Biochemist: A loop tyrosine, able both to pack and to hydrogen-bond, stands out in this site on the DUF1893 domain-containing protein from Oscillospiraceae bacterium.

The target is: MIDRAVELLSKGECTVVAITTSNEVITGNGTSVRPLFEIVEKNQEALSGGAVADRVIGKAAACLLCRSKVSSVFAYLMSEPALKLLDKYKISVSYEKLVKAIMNRNGTDLCPMEKTVADVEDINECFEKIKEFIKSTPPPERI

The starting minibinder, of 81 residues, is: QDELTASEWKDYINIRSPMMAAIHRDRERGRSRGSRRERFRRWLARFRRMLRGEGMSPDRQERFARNFAPFLEEMLAAEDQ

Predicted complex (target, then binder):
Amino acid sequence: MIDRAVELLSKGECTVVAITTSNEVITGNGTSVRPLFEIVEKNQEALSGGAVADRVIGKAAACLLCRSKVSSVFAYLMSEPALKLLDKYKISVSYEKLVKAIMNRNGTDLCPMEKTVADVEDINECFEKIKEFIKSTPPPERI
Amino acid sequence: QDELTASEWKDYINIRSPMMAAIHRDRERGRSRGSRRERFRRWLARFRRMLRGEGMSPDRQERFARNFAPFLEEMLAAEDQ
């Protein structure tokens, strides 16, 4: 399951790939956690036991994945807070590169989404903060 | 090897991904011409042009290219599999 998700991610046309236990493939393309949030919101029960491959998994993404009860995840870039949270929930984790934190482009601070959830311990509270952040932040202009 | 910072790793992944897509599309369309060494040189040169288009300093461009090179070698070796 996870190897298939990683293969599809490697084609570079999606930012996130989820595969359910019924072998349904669900993809997203976008910035930050937004495509993953849409996938988990629309597929709450279907993702349980599934596999997710994402380009970048920070703590916010890890909260969404733990809440969805996925069994395995892969990221090209994983943060230490994300790994710690996924391990706590017994999710199988693989990654290309582990970093201390997901930073803004200048490397001066956490990226805005990660700052929002940095001190949040409860994954349901974290989900609501992510939802609020996405609601208050318009999607990037696409065309 | 010069290591990338955490913010540079994020940028590198996001720049690398369109290259991966382009390489996969060329393979699917039967446009993988030349030896593996020739394909490596062409893709690496294209990656370097993309980095210049991003406005990166020459030092950062070289560090990104050095991280891309072994990844590209592995990707092309798997393509020849």
């Amino acid at each position: 399951m996870i190897d298939r998700a990683v293969e599809l991610l490697s084609k570079g046309e999606c930012t996130v790939v989820a595969i359910t236990t019924s072998n349904e493939v669900i993809t997203g393309n976008g910035t930050s956690v937004r495509p993953l949030f849409e996938i988990v919101e629309k597929n709450q029960e279907a993702l349980s036991g599934g596999a997710v491959a994402d380009r970048v998994i920070g703590k916010a993404a890890a909260c969404l994945l733990c809440r969805s009860k996925v069994s395995s995840v892969f990221a090209y870039l994983m943060s230490e807070p994300a790994l710690k949270l996924l391990d706590k929930y017994k999710i199988s984790v693989s990654y290309e590169k582990l970093v201390k934190a997901i930073m803004n482009r200048n490397g001066t601070d956490l990226c805005p989404m990660e700052k929002t959830v940095a001190d949040v311990e409860d994954i349901n509270e974290c989900f609501e903060k992510i939802k609020e952040f996405i609601k208050s932040t318009p999607p990037p202009e696409r065309i | 090897q010069d290591e990338l910072t955490a913010s540079e790793w994020k940028d590198y992944i996001n720049i690398r991904s369109p290259m991966m897509a382009a390489i996969h599309r060329d393979r699917e369309r039967g446009r993988s011409r030349g030896s593996r060494r020739e394909r490596f040189r062409r893709w690496l040169a294209r990656f370097r042009r993309m980095l210049r288009g991003e406005g990166m300093s020459p030092d950062r461009q070289e560090r990104f290219a050095r991280n891309f090179a072994p990844f590209l070698e592995e990707m092309l070796a798997a393509e020849d599999q």

How do they meet?

Structural biologist: Every structure and binding effect here is computed, and none is measured. The binder's first helix lies across the site. Its A6, W9 and K10 cover the target's L77, K97 and V99 between them, and its I13 meets that tyrosine, Y76. Further along, binder S17, M20, A21 and H24 touch target R55, S10, G12 and K11, respectively. Binder D11, R16 and R25 form salt bridges with target R105, E96 and E13. Each mutant is compared with the parent, meaning the best design so far.

Biochemist: How would you describe the impact of A6L with D11E on binding?

Structural biologist: Negative, most likely. Leucine keeps alanine's contact with target V99 and adds M103, but glutamate loses the salt bridge to target R105. The extra packing may not repay that loss.

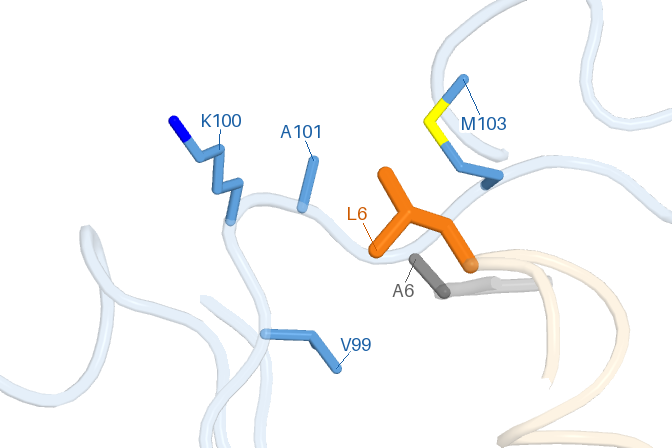
A6L near target V99, A101 and M103, with the old side chain gray, the new one orange and target residues blue. Throughout, dashed lines are the polar contacts of just the one model drawn; a bond that most other predictions lack is treated as absent in the text.

Biochemist: If A6L and H24Y were made, would binding suffer?

Structural biologist: Yes, it is predicted to suffer badly. The parent's alanine and histidine rest against target V99 and K11. The mutant cannot be placed reliably, so contacts offer no explanation.

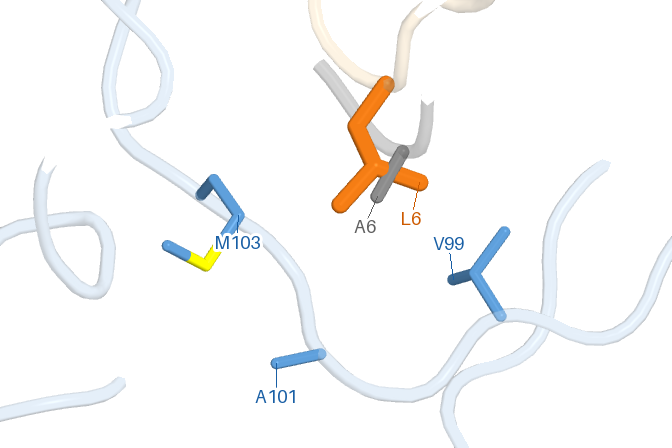
A6L beside target V99, A101 and M103.

Biochemist: Is binding worse or better with A6M, D11N and H24D?

Structural biologist: Much worse, by prediction, with no dependable binding arrangement. Asparagine removes the charge that pairs with target R105, but the residues facing target V99 and K11 change too, so blame is hard to assign.

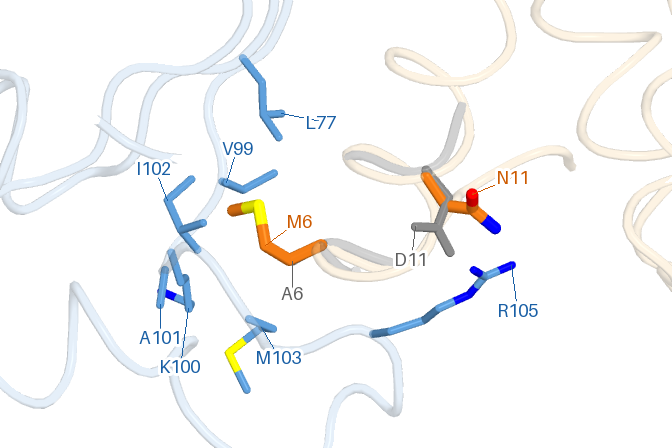
A6M and D11N laid onto the parent's pose, near target V99, M103 and R105.

Biochemist: Is S17E with H24W deleterious?

Structural biologist: Yes, deleterious in the model. Glutamate still lies against target R55, but trades serine's hydrogen bond there for one to target Y76. Tryptophan, like histidine, rests on target K11. These contacts don't readily explain the decline.

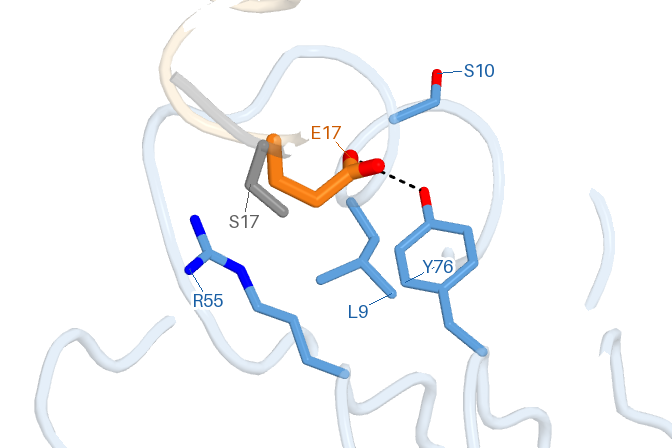
S17E beside target R55 and Y76.

Biochemist: Which direction does affinity move with A6F and H24W?

Structural biologist: Sharply downward, the prediction says. Larger rings might crowd target V99 and K11, where alanine and histidine fit, but the mutant's placement is too uncertain to tell.

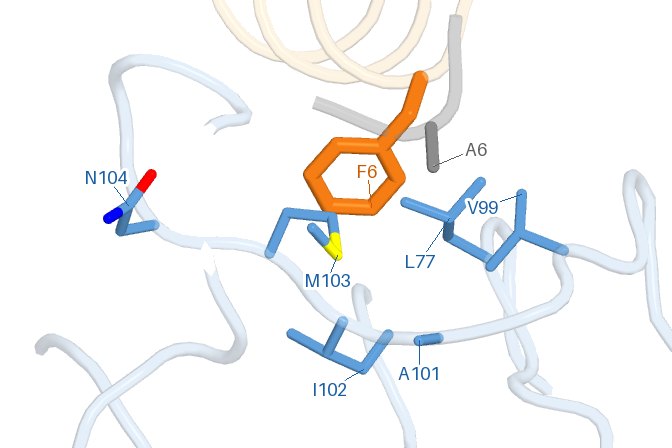
A6F near target L77, V99 and M103.

Biochemist: What impact do M20I and E28N have?

Structural biologist: A negative one is expected. Methionine touches target S10, whereas the branched isoleucine meets K11 and G12. Binder position 28 makes no lasting contact either way, so the shift at position 20 is the likelier cause.

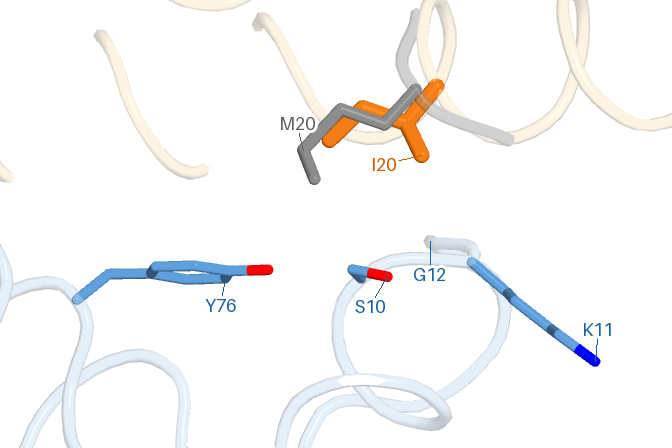
M20I beside target S10, K11 and G12.

Biochemist: Would binding suffer with S7E and H24D?

Structural biologist: Yes, heavily, in the model. Glutamate settles against target M103 and G107, which serine only grazes, but aspartate gives up histidine's packing on target K11. Hydrogen bonds from binder K10 to the target's M103 backbone and from binder S17 to target R55 also vanish. A new salt bridge from binder E28 to target K11 apparently cannot compensate.

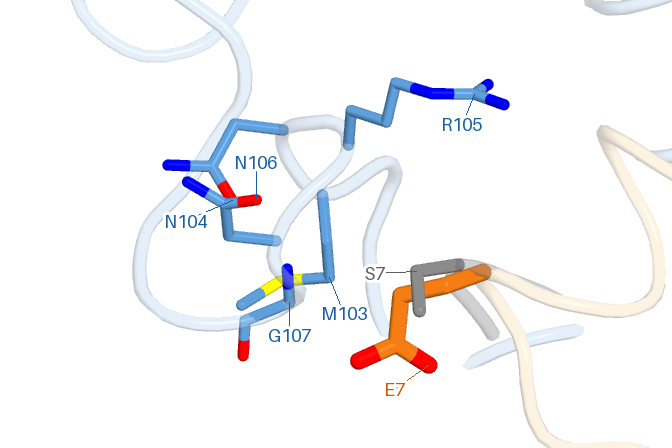
S7E near target M103, R105 and G107.

Biochemist: Is binding worse or better with K10E and D11M?

Structural biologist: Neither; predicted binding is about unchanged, and the parent stays. Position 10 exchanges target L77 and the M103 hydrogen bond for contact with target V56, while methionine forfeits the bridge to target R105. That suggests the bridge is dispensable, and a weak explanation for the A6L and D11E result.

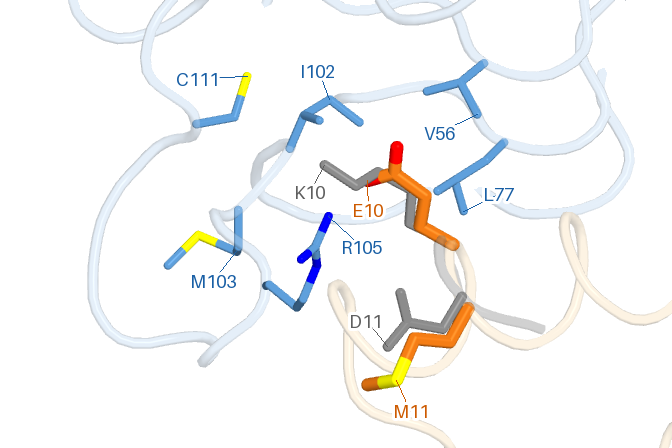
K10E and D11M near target V56, L77, M103 and R105.

Biochemist: Are S7G, N14D and R16L together deleterious?

Structural biologist: Yes, severely so by prediction, and no trustworthy pose emerges. The original serine and asparagine only brush the target, but arginine pairs with target E96, which leucine cannot do. Glycine may also loosen the helix.

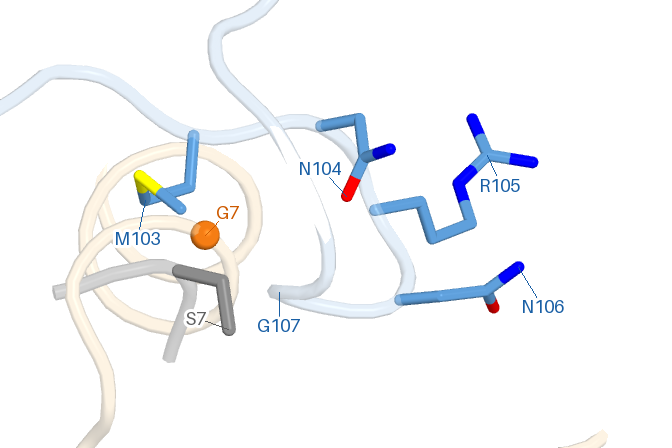
S7G beside the target loop from M103 to G107.

Biochemist: Which way does affinity move with P18Q and A21G?

Structural biologist: Upward in the model, so this becomes the parent. The contacts don't explain it: position 18 has no stable partner before or after, glycine loses alanine's packing on target G12, and binder I13 leaves target R55. Removing a proline may help, since proline interrupts a helix's backbone hydrogen bonds.

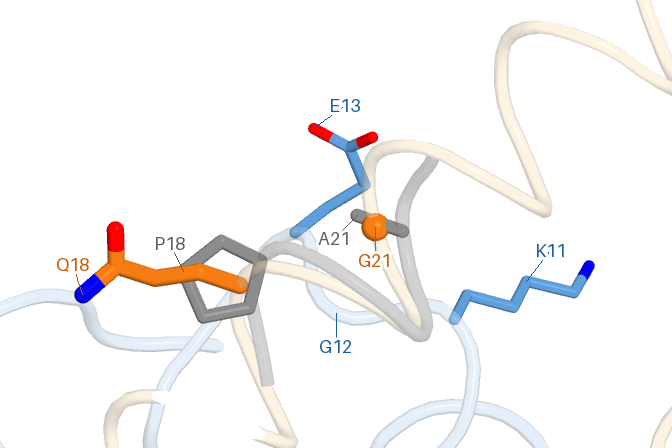
A21G and P18Q with target K11, G12 and E13.

Biochemist: How would you describe the impact of R16N and R25Q?

Structural biologist: Strongly negative, the prediction suggests. The arginines bridge to target E96 and E13, and shorter, neutral amides cannot match that charge pairing. This is inference, as the mutant has no reliable placement.

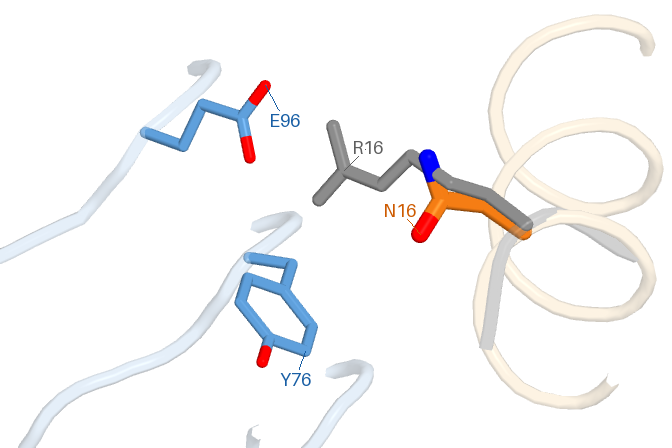
R16N laid onto the parent's pose, near target Y76 and E96.

Biochemist: If S7Q and H24D were made, would binding suffer?

Structural biologist: Yes, a large loss is predicted. Yet glutamine turns serine's glancing contact into packing and a backbone hydrogen bond at target R105, and aspartate replaces histidine's packing on target K11 with a salt bridge. Those attractive contacts don't account for the loss; perhaps histidine's shape matters more.

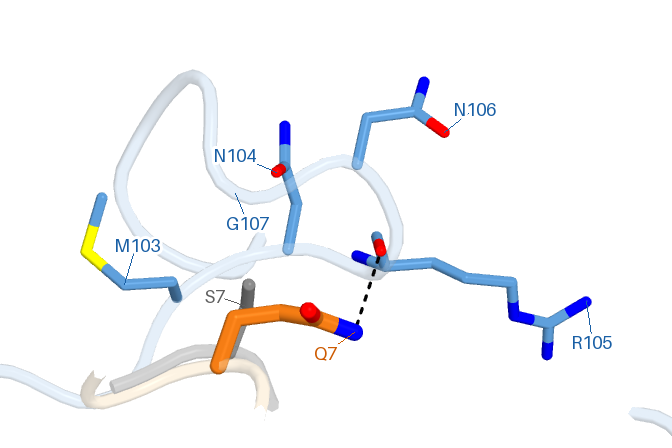
S7Q near target R105 and G107.

Biochemist: Is binding worse or better with R16K, S17R and R25S?

Structural biologist: Far worse, as computed, without a credible pose. Lysine keeps the charge facing target E96 but has less reach, and serine cannot form the salt bridge to target E13. The new arginine may also repel target R55, which binder S17 touches in the parent.

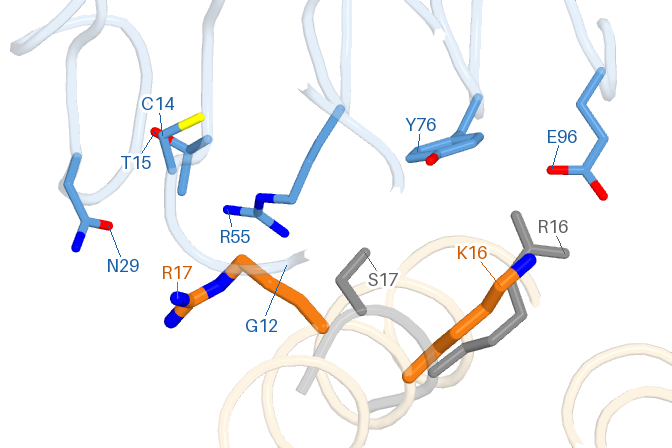
S17R and R16K near target R55, Y76 and E96.

Biochemist: Are N14Y, M20Q and M75R deleterious?

Structural biologist: No; they are predicted to be advantageous, and all carry forward. Tyrosine lies against target R55 and V56, where asparagine hardly reaches. Glutamine replaces methionine's packing with hydrogen bonds to the target's S10 backbone and Y76. From the third helix, previously unengaged position 75 now bonds to that backbone too. Satisfying these polar groups plausibly helps, though no change is isolated.

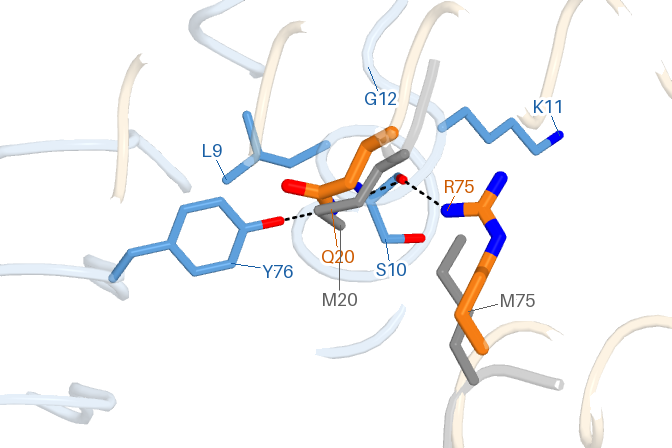
M20Q and M75R near target S10 and Y76.

Biochemist: Which direction does affinity move with K10Q and S17F?

Structural biologist: Upward, by prediction, giving a new parent. Glutamine keeps lysine's hydrogen bond to the target's M103 backbone and adds packing against L77, I102 and M103. Where serine only skims the surface, phenylalanine nestles among target L9, G12, C14, T15, R55 and Y76. The ring seems to fill unused space, although either change could supply the gain.

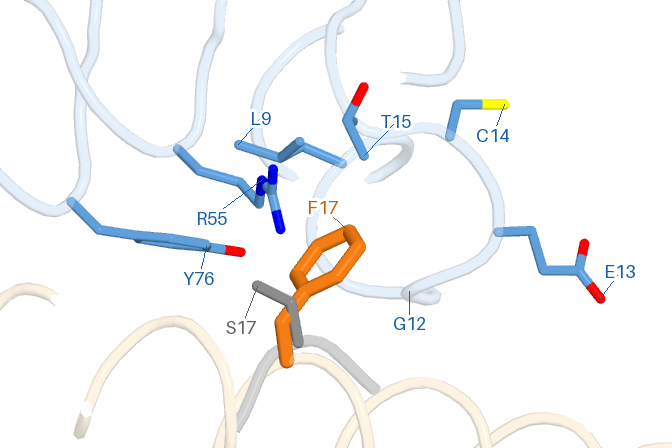
S17F among target L9, G12, C14, T15, R55 and Y76.

Biochemist: What is the impact of S7A with Y14E?

Structural biologist: Negligible, going by the model, so the parent stays. Position 7 remains peripheral. The binder's tyrosine, which in this parent rests on target R142 and I143, gives way to a glutamate that scarcely makes contact, so that packing looks optional.

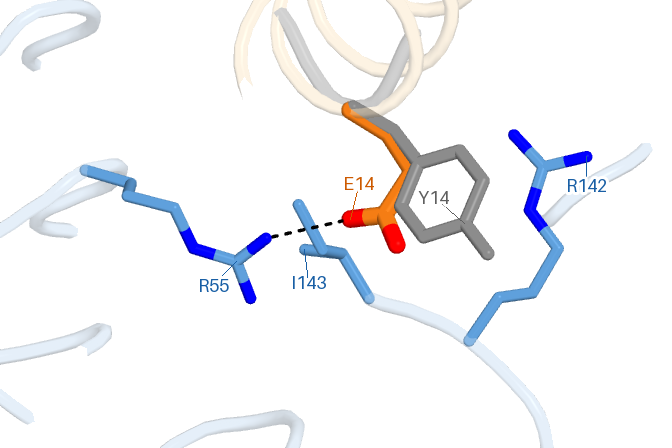
Y14E near target R55, R142 and I143.

Biochemist: Would binding suffer with R16T and H24E?

Structural biologist: Yes, it is expected to suffer greatly. Threonine loses the bridge to target E96. Glutamate still touches target K11, but puts negative charge beside target E13, where histidine packs in the parent. Lost attraction and added repulsion may combine, and binder Q20 also loses its bond to target S10.

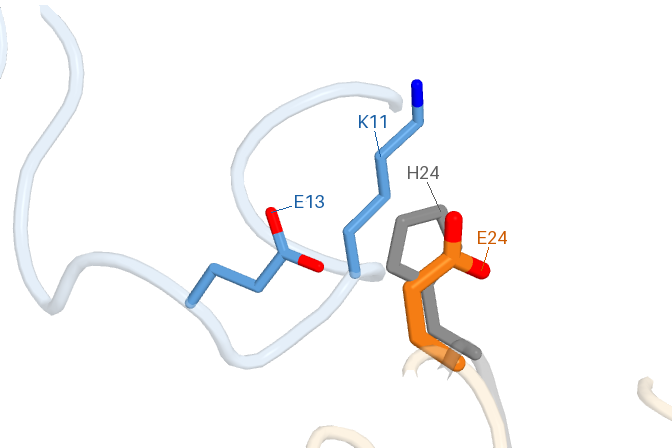
H24E beside target K11 and E13.

Biochemist: Is binding worse or better with I13V, G21A and E54A?

Structural biologist: Neither; modelled binding is much the same, and the parent is kept. Valine holds target Y76 but releases I143, A21 regains target G12, and position 54, on the binder's second helix, loses its bridges to target R105 and R142. Neither those bridges nor the glycine seems essential.

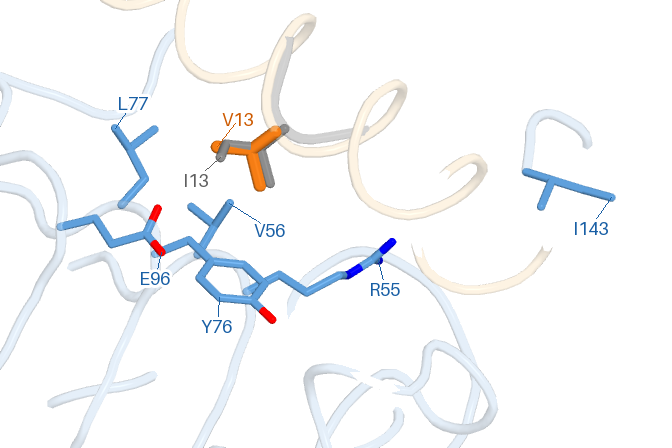
I13V near target Y76 and I143.

Biochemist: Is W9Y with I13Y deleterious?

Structural biologist: No, it is predicted to be roughly neutral, and neither is adopted. Binder Y9 keeps target L77 and K97 but loses V99. Binder Y13 keeps target Y76, trades I143 for L77, E96 and K97, and hydrogen-bonds to E96. Gains and losses may cancel.

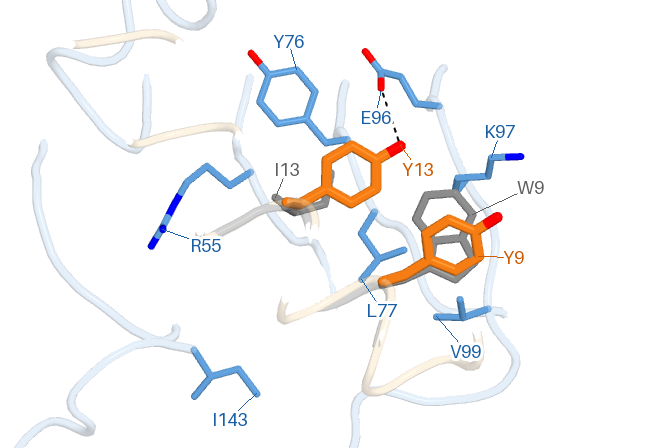
I13Y and W9Y near target Y76, L77, E96, K97 and V99.

Biochemist: Which design comes out best overall?

Structural biologist: The one carrying K10Q, N14Y, S17F, P18Q, M20Q, A21G and M75R. It is predicted to bind far better than the start, with a confidently modelled interface.

Its sequence is: QDELTASEWQDYIYIRFQMQGAIHRDRERGRSRGSRRERFRRWLARFRRMLRGEGMSPDRQERFARNFAPFLEERLAAEDQ

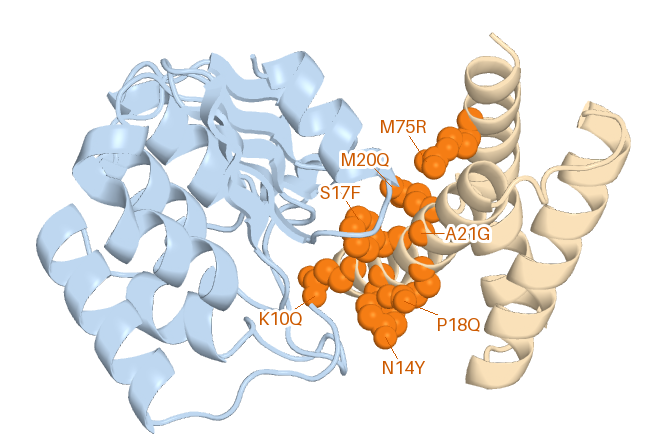
The final complex, with the target pale blue, the binder pale orange and side chains that differ from the start as orange spheres.

Biochemist: So what does this target want from a binder?

Structural biologist: The predictions favor a helix that combines packing with hydrogen bonds to the target's backbone. That means an aromatic at binder position 9 against target L77 and K97, a hydrophobic or aromatic side chain at 13 against target Y76, and phenylalanine at 17 beside target R55 and Y76. Glutamines at 10 and 20 suit the target's backbone at M103 and S10, with binder R75 supporting the latter.

They also favor keeping binder A6 small by target V99, R16 paired with target E96, and H24 against target K11 and E13. Every mutant altering one of these fares worse, though always alongside other changes. Binder positions 11, 14 and 54 look more tolerant. The things to avoid appear to be bulk at 6, loss of arginine at 16, charged residues at 17, acids or larger rings at 24, and possibly proline within the binding helix.